Biochemist: The target is the RNA polymerase sigma-70 factor from Sphingobacterium, possibly just one domain.

Target sequence: MQHTEKSILESIKMKDKKGLESLFRQFYRPLVMYAGQYLDRLDEAEDLVQEVFVRLWERESLQNVDSKLYSYLYTSVRNACLNRLESLKAVKQYALDELTDIAEEQPFDEGAWATYIQKVHDEIDKLPERTQMIFRAIVIDKRKYKDVAQEMEISTNTIKTSLSRAFARLRTIFKDDDMALFMLFCICTRILK

Starting binder: MYENLSEEEKEELRREKRELIRRAERILEKAERGEAINRRELDSVVAEFAYQWDYVPELFFFE

A model of the two together, with the target as the first chain:
């Protein structure tokens, strides 16, 4: 494992194209699958990943990477996907305003939204009492860490630990419930109250 | 991971969160008007949120 990444990085630092070829062979398919989470078409995801590799090589961006090569690649692809979506969103929004009622729009029942909002609040309400108080104060109400710590007479480390546990629990509960996750996002960012 | 990021990297994550918020707001505005929503756009927002929640949850309790 480590020898493979280290060997690839050494080849790239020596400006050996075989390093880039090895990286491409090893990561192409995983990166295309990752890009496919953002892009609708497989050929579009393939083109994007190829474009990222070409760009990284032409800019010599990999020459300065000392470790975490795999994380750097996934971040680069993610950023490229988001930039592609931003450009497509501008074009698609213009076209989608004329197509909203035809094929790609899906009706969403307003009553179901209220159900998902309640589901999120119900799970927040099920958190242990101290954890629930911390979560609401920090995440929902956006109060400062130190103010809440002083008021509740606990350390900031206790607040961090409590928040980490709450985040893990809610993520597990909602891991396959995209609508509940959407509503959780809206509640956590005060789009909804 | 968040603690090891530069202030420039943290600010980029904050910008990404703000853009995600704007996307979610547009979806909710359509729903509040009784309009159909683009399910692909909603799924995209959720995927990005789940990523932030899993890997940089600090965005939601440090900001």
């Amino acid at each position: 494992m480590q020898h493979t990444e280290k060997s690839i990085l050494e080849s790239i630092k020596m400006k050996d194209k075989k390093g880039l070829e090895s990286l491409f062979r090893q990561f192409y398919r995983p990166l295309v699958m990752y890009a496919g989470q953002y892009l609708d078409r497989l050929d579009e995801a393939e083109d994007l990943v190829q474009e990222v590799f070409v760009r990284l090589w032409e800019r010599e961006s990999l020459q300065n990477v000392d470790s975490k090569l795999y994380s750097y690649l996934y971040t680069s692809v993610r950023n490229a996907c988001l930039n592609r979506l931003e450009s497509l969103k501008a074009v698609k929004q213009y076209a989608l305003d004329e197509l909203t009622d035809i094929a790609e729009e899906q009706p969403f029942d307003e009553g179901a939204w209220a159900t998902y909002i309640q589901k999120v609040h119900d799970e927040i309400d099920k958190l242990p009492e101290r954890t629930q108080m911390i979560f609401r104060a920090i995440v929902i109400d956006k109060r400062k860490y130190k103010d809440v710590a002083q008021e509740m007479e606990i350390s900031t480390n206790t607040i961090k630990t409590s928040l980490s546990r709450a985040f893990a629990r809610l993520r597990t509960i909602f891991k396959d419930d995209d609508m509940a996750l959407f509503m959780l996002f809206c509640i956590c960012t005060r789009i909804l109250k | 991971m968040y603690e090891n990021l530069s202030e420039e990297e943290k600010e980029e994550l904050r910008r990404e969160k703000r853009e995600l918020i704007r996307r979610a707001e547009r979806i909710l505005e359509k729903a509040e008007r009784g309009e159909a929503i683009n399910r692909r756009e909603l799924d995209s927002v959720v995927a990005e949120f789940a990523y932030q929640w899993d890997y940089v949850p600090e965005l939601f309790f440090f900001e």

Structures and binding changes alike come from a model's predictions, not measurements.

What happens with leucine in place of the binder's Ala24 and arginine in place of Ile27?

Structural biologist: Predicted binding is sharply reduced. Both first-helix residues originally touch target Phe182, and the variant cannot be placed reliably. Crowding or charge may disrupt this hydrophobic contact.

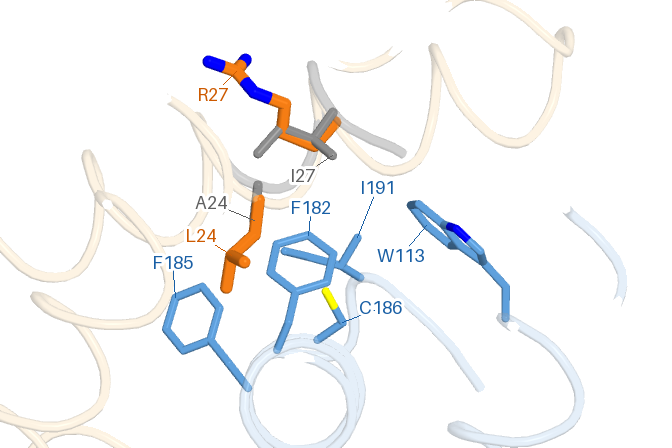
Leu24 and Arg27 overlaid on the earlier pose near Phe182 and Phe185, with old side chains gray, new ones orange and target residues blue. The close-ups each come from a single predicted structure, whose polar contacts are dashed; some don't hold up in repeat predictions, and the text doesn't count them.

Biochemist: Phenylalanine in place of Ala50, and isoleucine in place of Leu59?

Structural biologist: That outperforms in silico and becomes the working design. In the second helix, alanine only grazes target Arg171, whereas phenylalanine rests against it and Leu181, plausibly filling a gap. Position 59 makes no lasting contact either way.

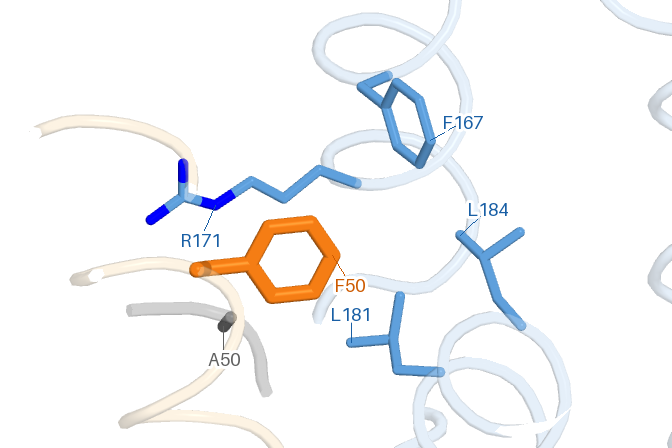
Phenylalanine in place of Ala50, near target Arg171 and Leu181.

Biochemist: Glutamate in place of Ser44, and phenylalanine in place of Tyr55?

Structural biologist: Predicted binding is improved, so both carry forward. The binder shifts, but neither position steadily touches the target before or after, leaving the gain unexplained.

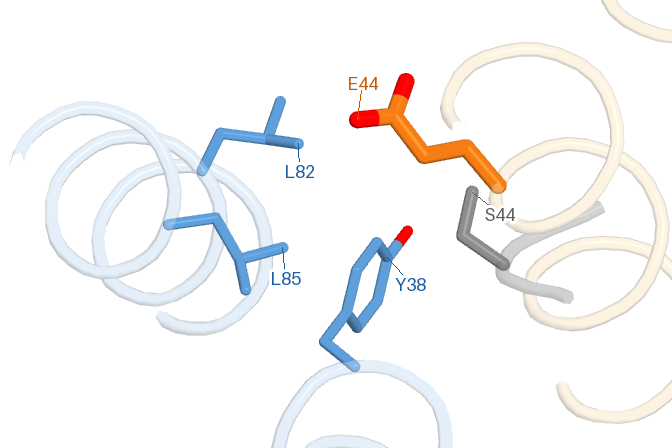
Glutamate in place of Ser44, with target Tyr38, Leu82 and Leu85.

Biochemist: Glutamine in place of Glu35, and lysine in place of Glu63?

Structural biologist: The pair is inferior by the score. Both loop positions are peripheral, but the binder's neighboring Phe62 loses target Lys160 and Leu163, which may outweigh a new salt bridge elsewhere.

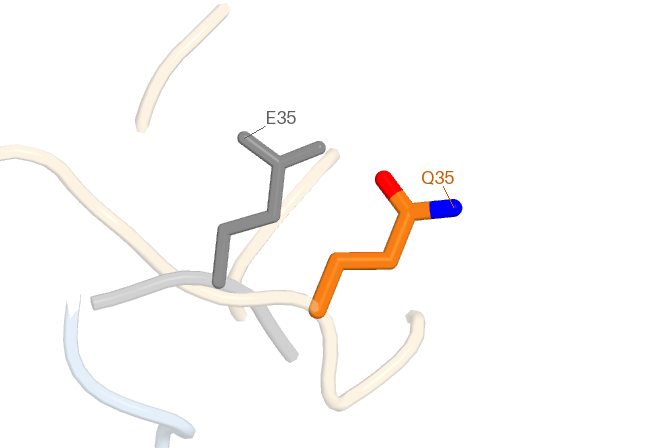
Glutamine in place of Glu35, with no target residue close enough to draw.

Biochemist: Methionine in place of Leu28, and leucine in place of Phe49?

Structural biologist: This underperforms badly in silico. Methionine keeps leucine's partners, including target Trp113 and Phe182. Leu49 still meets target Phe185 and adds Leu181, but may be a poor substitute for an aromatic ring.

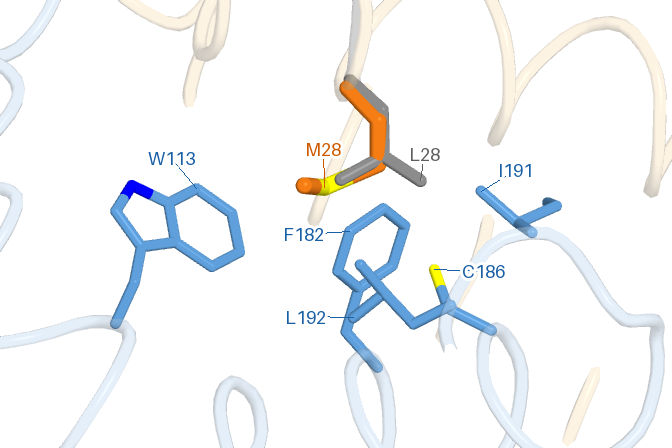
Methionine in place of Leu28 near target Trp113 and Phe182, with the old binder overlaid on the new pose.

Biochemist: Glutamate in place of Ile21, and methionine in place of Phe49?

Structural biologist: Predicted binding is greatly reduced. The partners remain: target Thr189 and Ile191 for position 21, Phe185 for 49. The cost may come from charge against a greasy surface, from losing the ring again, or both.

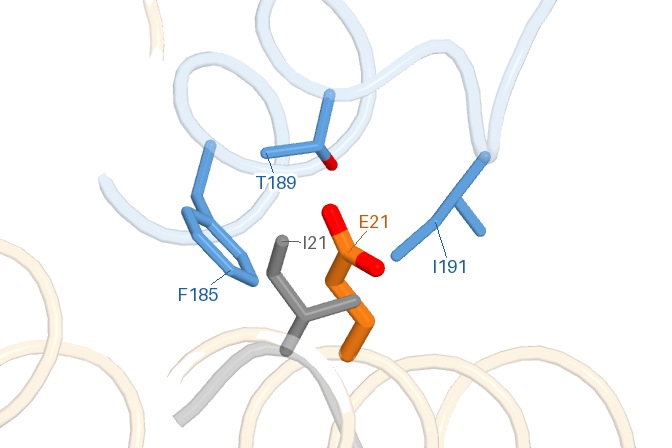
Glutamate in place of Ile21, near target Thr189 and Ile191.

Biochemist: Leucine in place of Gly34, and tryptophan in place of Ala47?

Structural biologist: Far inferior by the score. Leucine merely brushes target Glu110, and tryptophan finds no stable partner. The binder moves and loses contacts near its C-terminus, perhaps because the added bulk fits poorly.

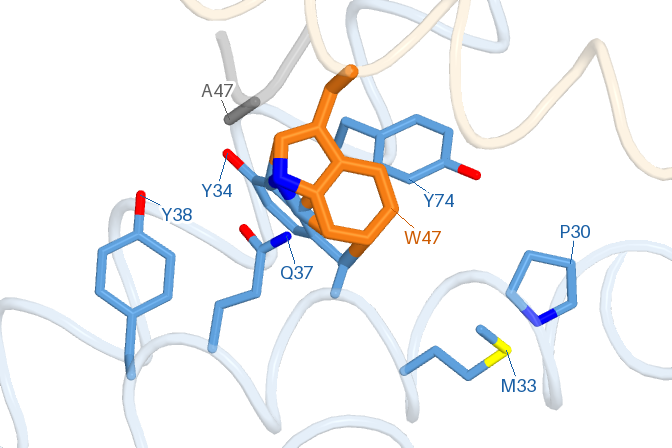
Tryptophan in place of Ala47, with target Tyr34, Gln37 and Tyr38.

Biochemist: Glutamate in place of Ile21 again, now with isoleucine in place of Trp53?

Structural biologist: It underperforms in silico. Isoleucine keeps target Phe167 but gives up Leu163, while Glu21 again sits against target Ile191, an unlikely home for a charge.

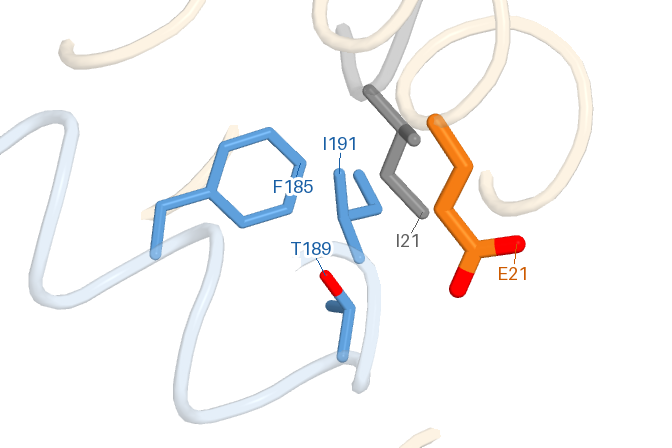
Glutamate in place of Ile21, beside target Phe185, Thr189 and Ile191.

Biochemist: Alanine in place of Leu28, and leucine in place of Trp53?

Structural biologist: Superior by the score, making this the working design. Alanine retains only target Trp113 and Phe182, and leucine only Phe167. However, binder Glu35 gains a backbone hydrogen bond to target Phe108, while binder Phe49 and Phe50 reach Cys188 and Leu184, respectively. Smaller side chains may let their neighbors settle closer, though neither substitution can be credited alone.

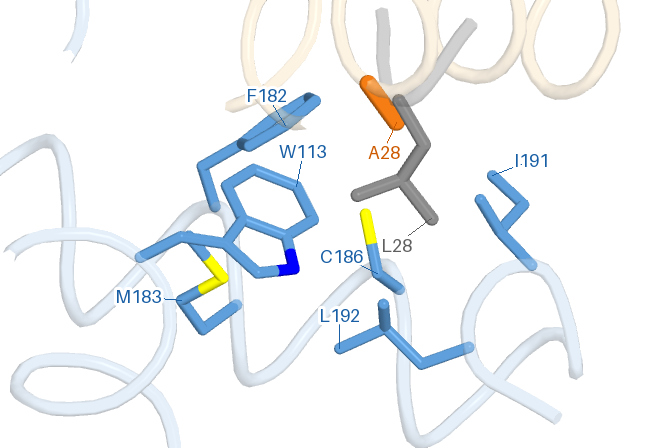
Alanine in place of Leu28, near target Trp113 and Phe182.

Biochemist: Proline in place of Arg39, and isoleucine in place of Val46?

Structural biologist: Predicted binding is essentially unchanged, and the working design stays. Proline forfeits the salt bridge to target Asp178. Isoleucine keeps target Leu181 and Phe182 and adds Asp178, possibly compensating.

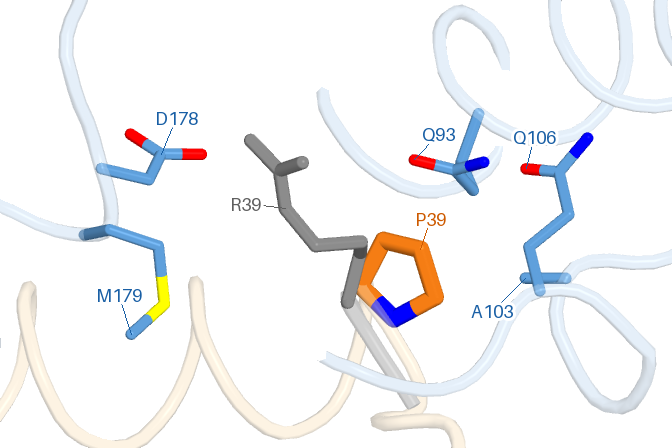
Proline in place of Arg39, with target Asp178 and Met179.

Biochemist: Isoleucine in place of Val45, and tryptophan in place of Phe62?

Structural biologist: This round is inferior by the score. Position 45 keeps target Phe182 and Phe185, but the larger ring at 62 loses Leu163, and the backbone bond to target Phe108 disappears. Both sites may already be adequately filled.

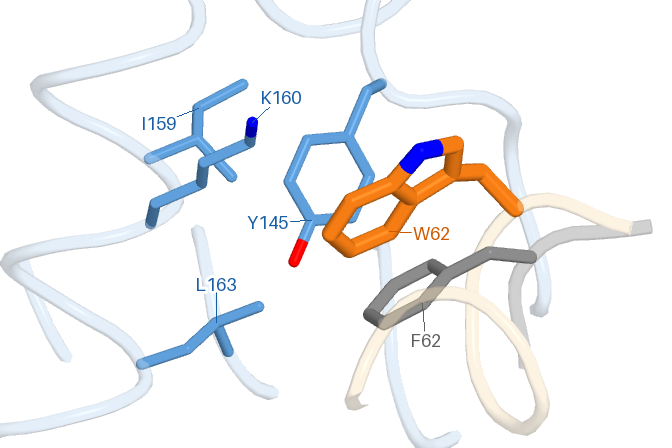
Tryptophan in place of Phe62, near target Tyr145, Lys160 and Leu163.

Biochemist: Lysine in place of Val46, and tryptophan in place of Glu48?

Structural biologist: Predicted binding is strongly reduced. Lysine pairs with target Asp178 but abandons Phe182, and tryptophan loses glutamate's faint contact with target Arg55. A salt bridge seems a poor trade for hydrophobic packing here.

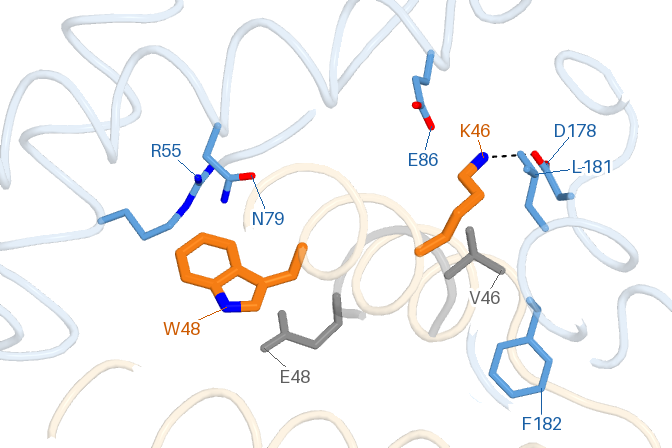
Lysine in place of Val46 and tryptophan in place of Glu48, with target Arg55, Asp178 and Phe182.

Biochemist: Phenylalanine in place of Leu13, and lysine in place of Leu20?

Structural biologist: These underperform heavily in silico. Position 13 moves from target Arg59 to Ser71. Lysine hardly reaches target Phe185, whose ring probably prefers the nonpolar leucine that lay against it.

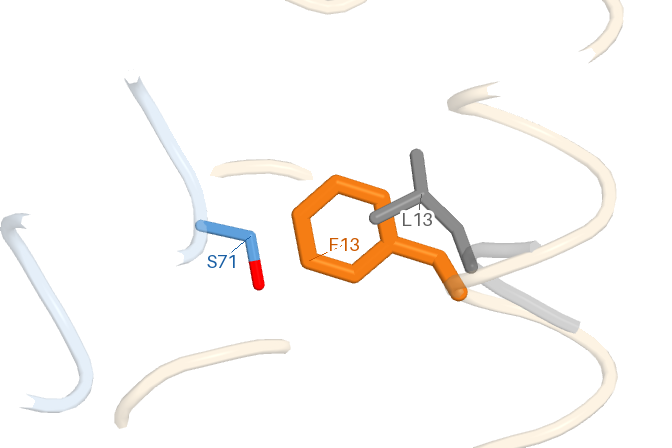
Phenylalanine in place of Leu13 near target Ser71, with the old binder overlaid on the new pose.

Biochemist: Glutamate in place of Asn4, and isoleucine in place of Leu53?

Structural biologist: About level by the score, so neither is kept. Position 4 loses its hydrogen bond to target Asn64, while isoleucine holds Phe167. That tolerance suggests Glu21 caused the earlier loss alongside Ile53, although the background differs.

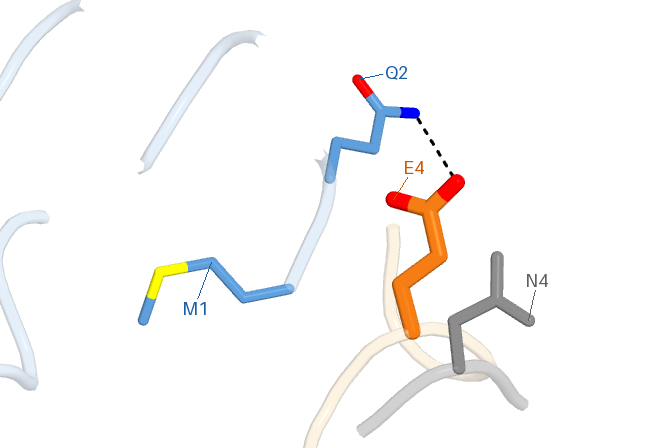
Glutamate in place of Asn4 near target Met1 and Gln2, with the old binder overlaid on the new pose.

Biochemist: Arginine in place of Asn38, and glutamate in place of Phe50?

Structural biologist: Much inferior by the score, despite new salt bridges to target Glu105 and Arg171, respectively. Position 50 loses target Leu181 and Leu184, and binder Arg39 loses its own bridge. The ring's packing probably matters more than the added charge pairs.

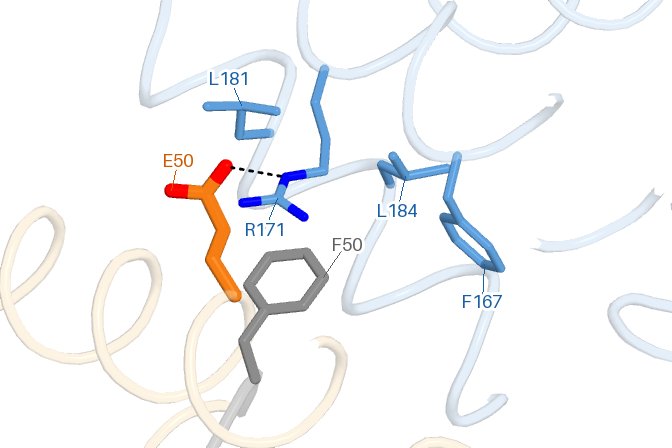
Glutamate in place of Phe50, near target Arg171, Leu181 and Leu184.

Biochemist: Phenylalanine in place of Met1, and leucine in place of Glu25?

Structural biologist: Predicted binding is reduced. Position 25 touches target Ile191 either way, but the binder shifts and its N-terminus loses a backbone hydrogen bond to target Asn64, which may contribute.

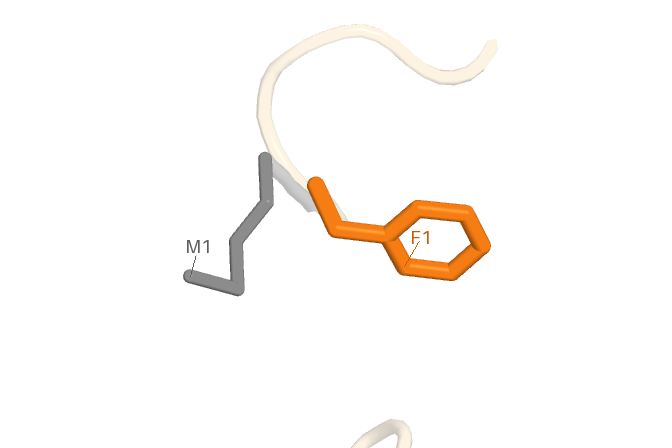
Phenylalanine in place of Met1, with the old binder overlaid on the new pose and no target residue close enough to draw.

Biochemist: Which design comes out best overall?

Structural biologist: The one carrying Ala28, Glu44, Phe50, Leu53, Phe55 and Ile59. It far outperforms the start in silico, with a confidently modelled interface.

Final binder: MYENLSEEEKEELRREKRELIRRAERIAEKAERGEAINRRELDEVVAEFFYQLDFVPEIFFFE

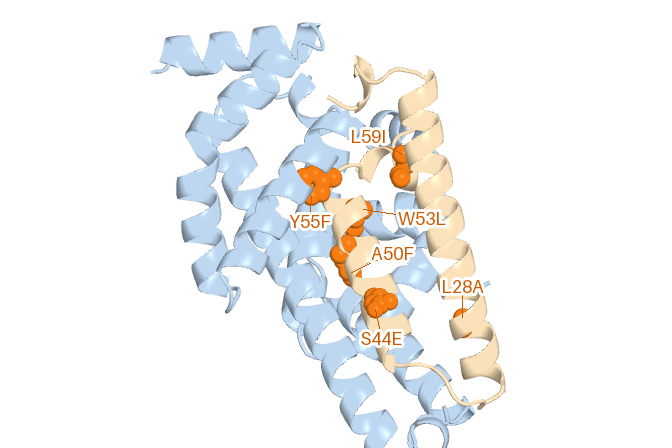
The final complex, with the target pale blue, the binder pale orange and changed side chains as orange spheres.

Biochemist: What does this target want from a binder?

Structural biologist: The predictions favor nonpolar cover for the target's Leu181, Phe182 and Phe185, from binder Leu20, Ala24, Ile27, Val45 and Val46, with aromatic rings at 49 and 50. Binder Ile21 covers target Ile191, and Phe62 fits against Tyr145, Lys160 and Leu163. Modest side chains suffice at 28 and 53, facing target Trp113 and Phe167.

With substitutions always paired, individual effects remain inferences. Still, the predictions argue against extra bulk at 24, 47 or 62, removing the ring at 49, and charges at 20, 21, 27, 46 or 50, even where a salt bridge forms.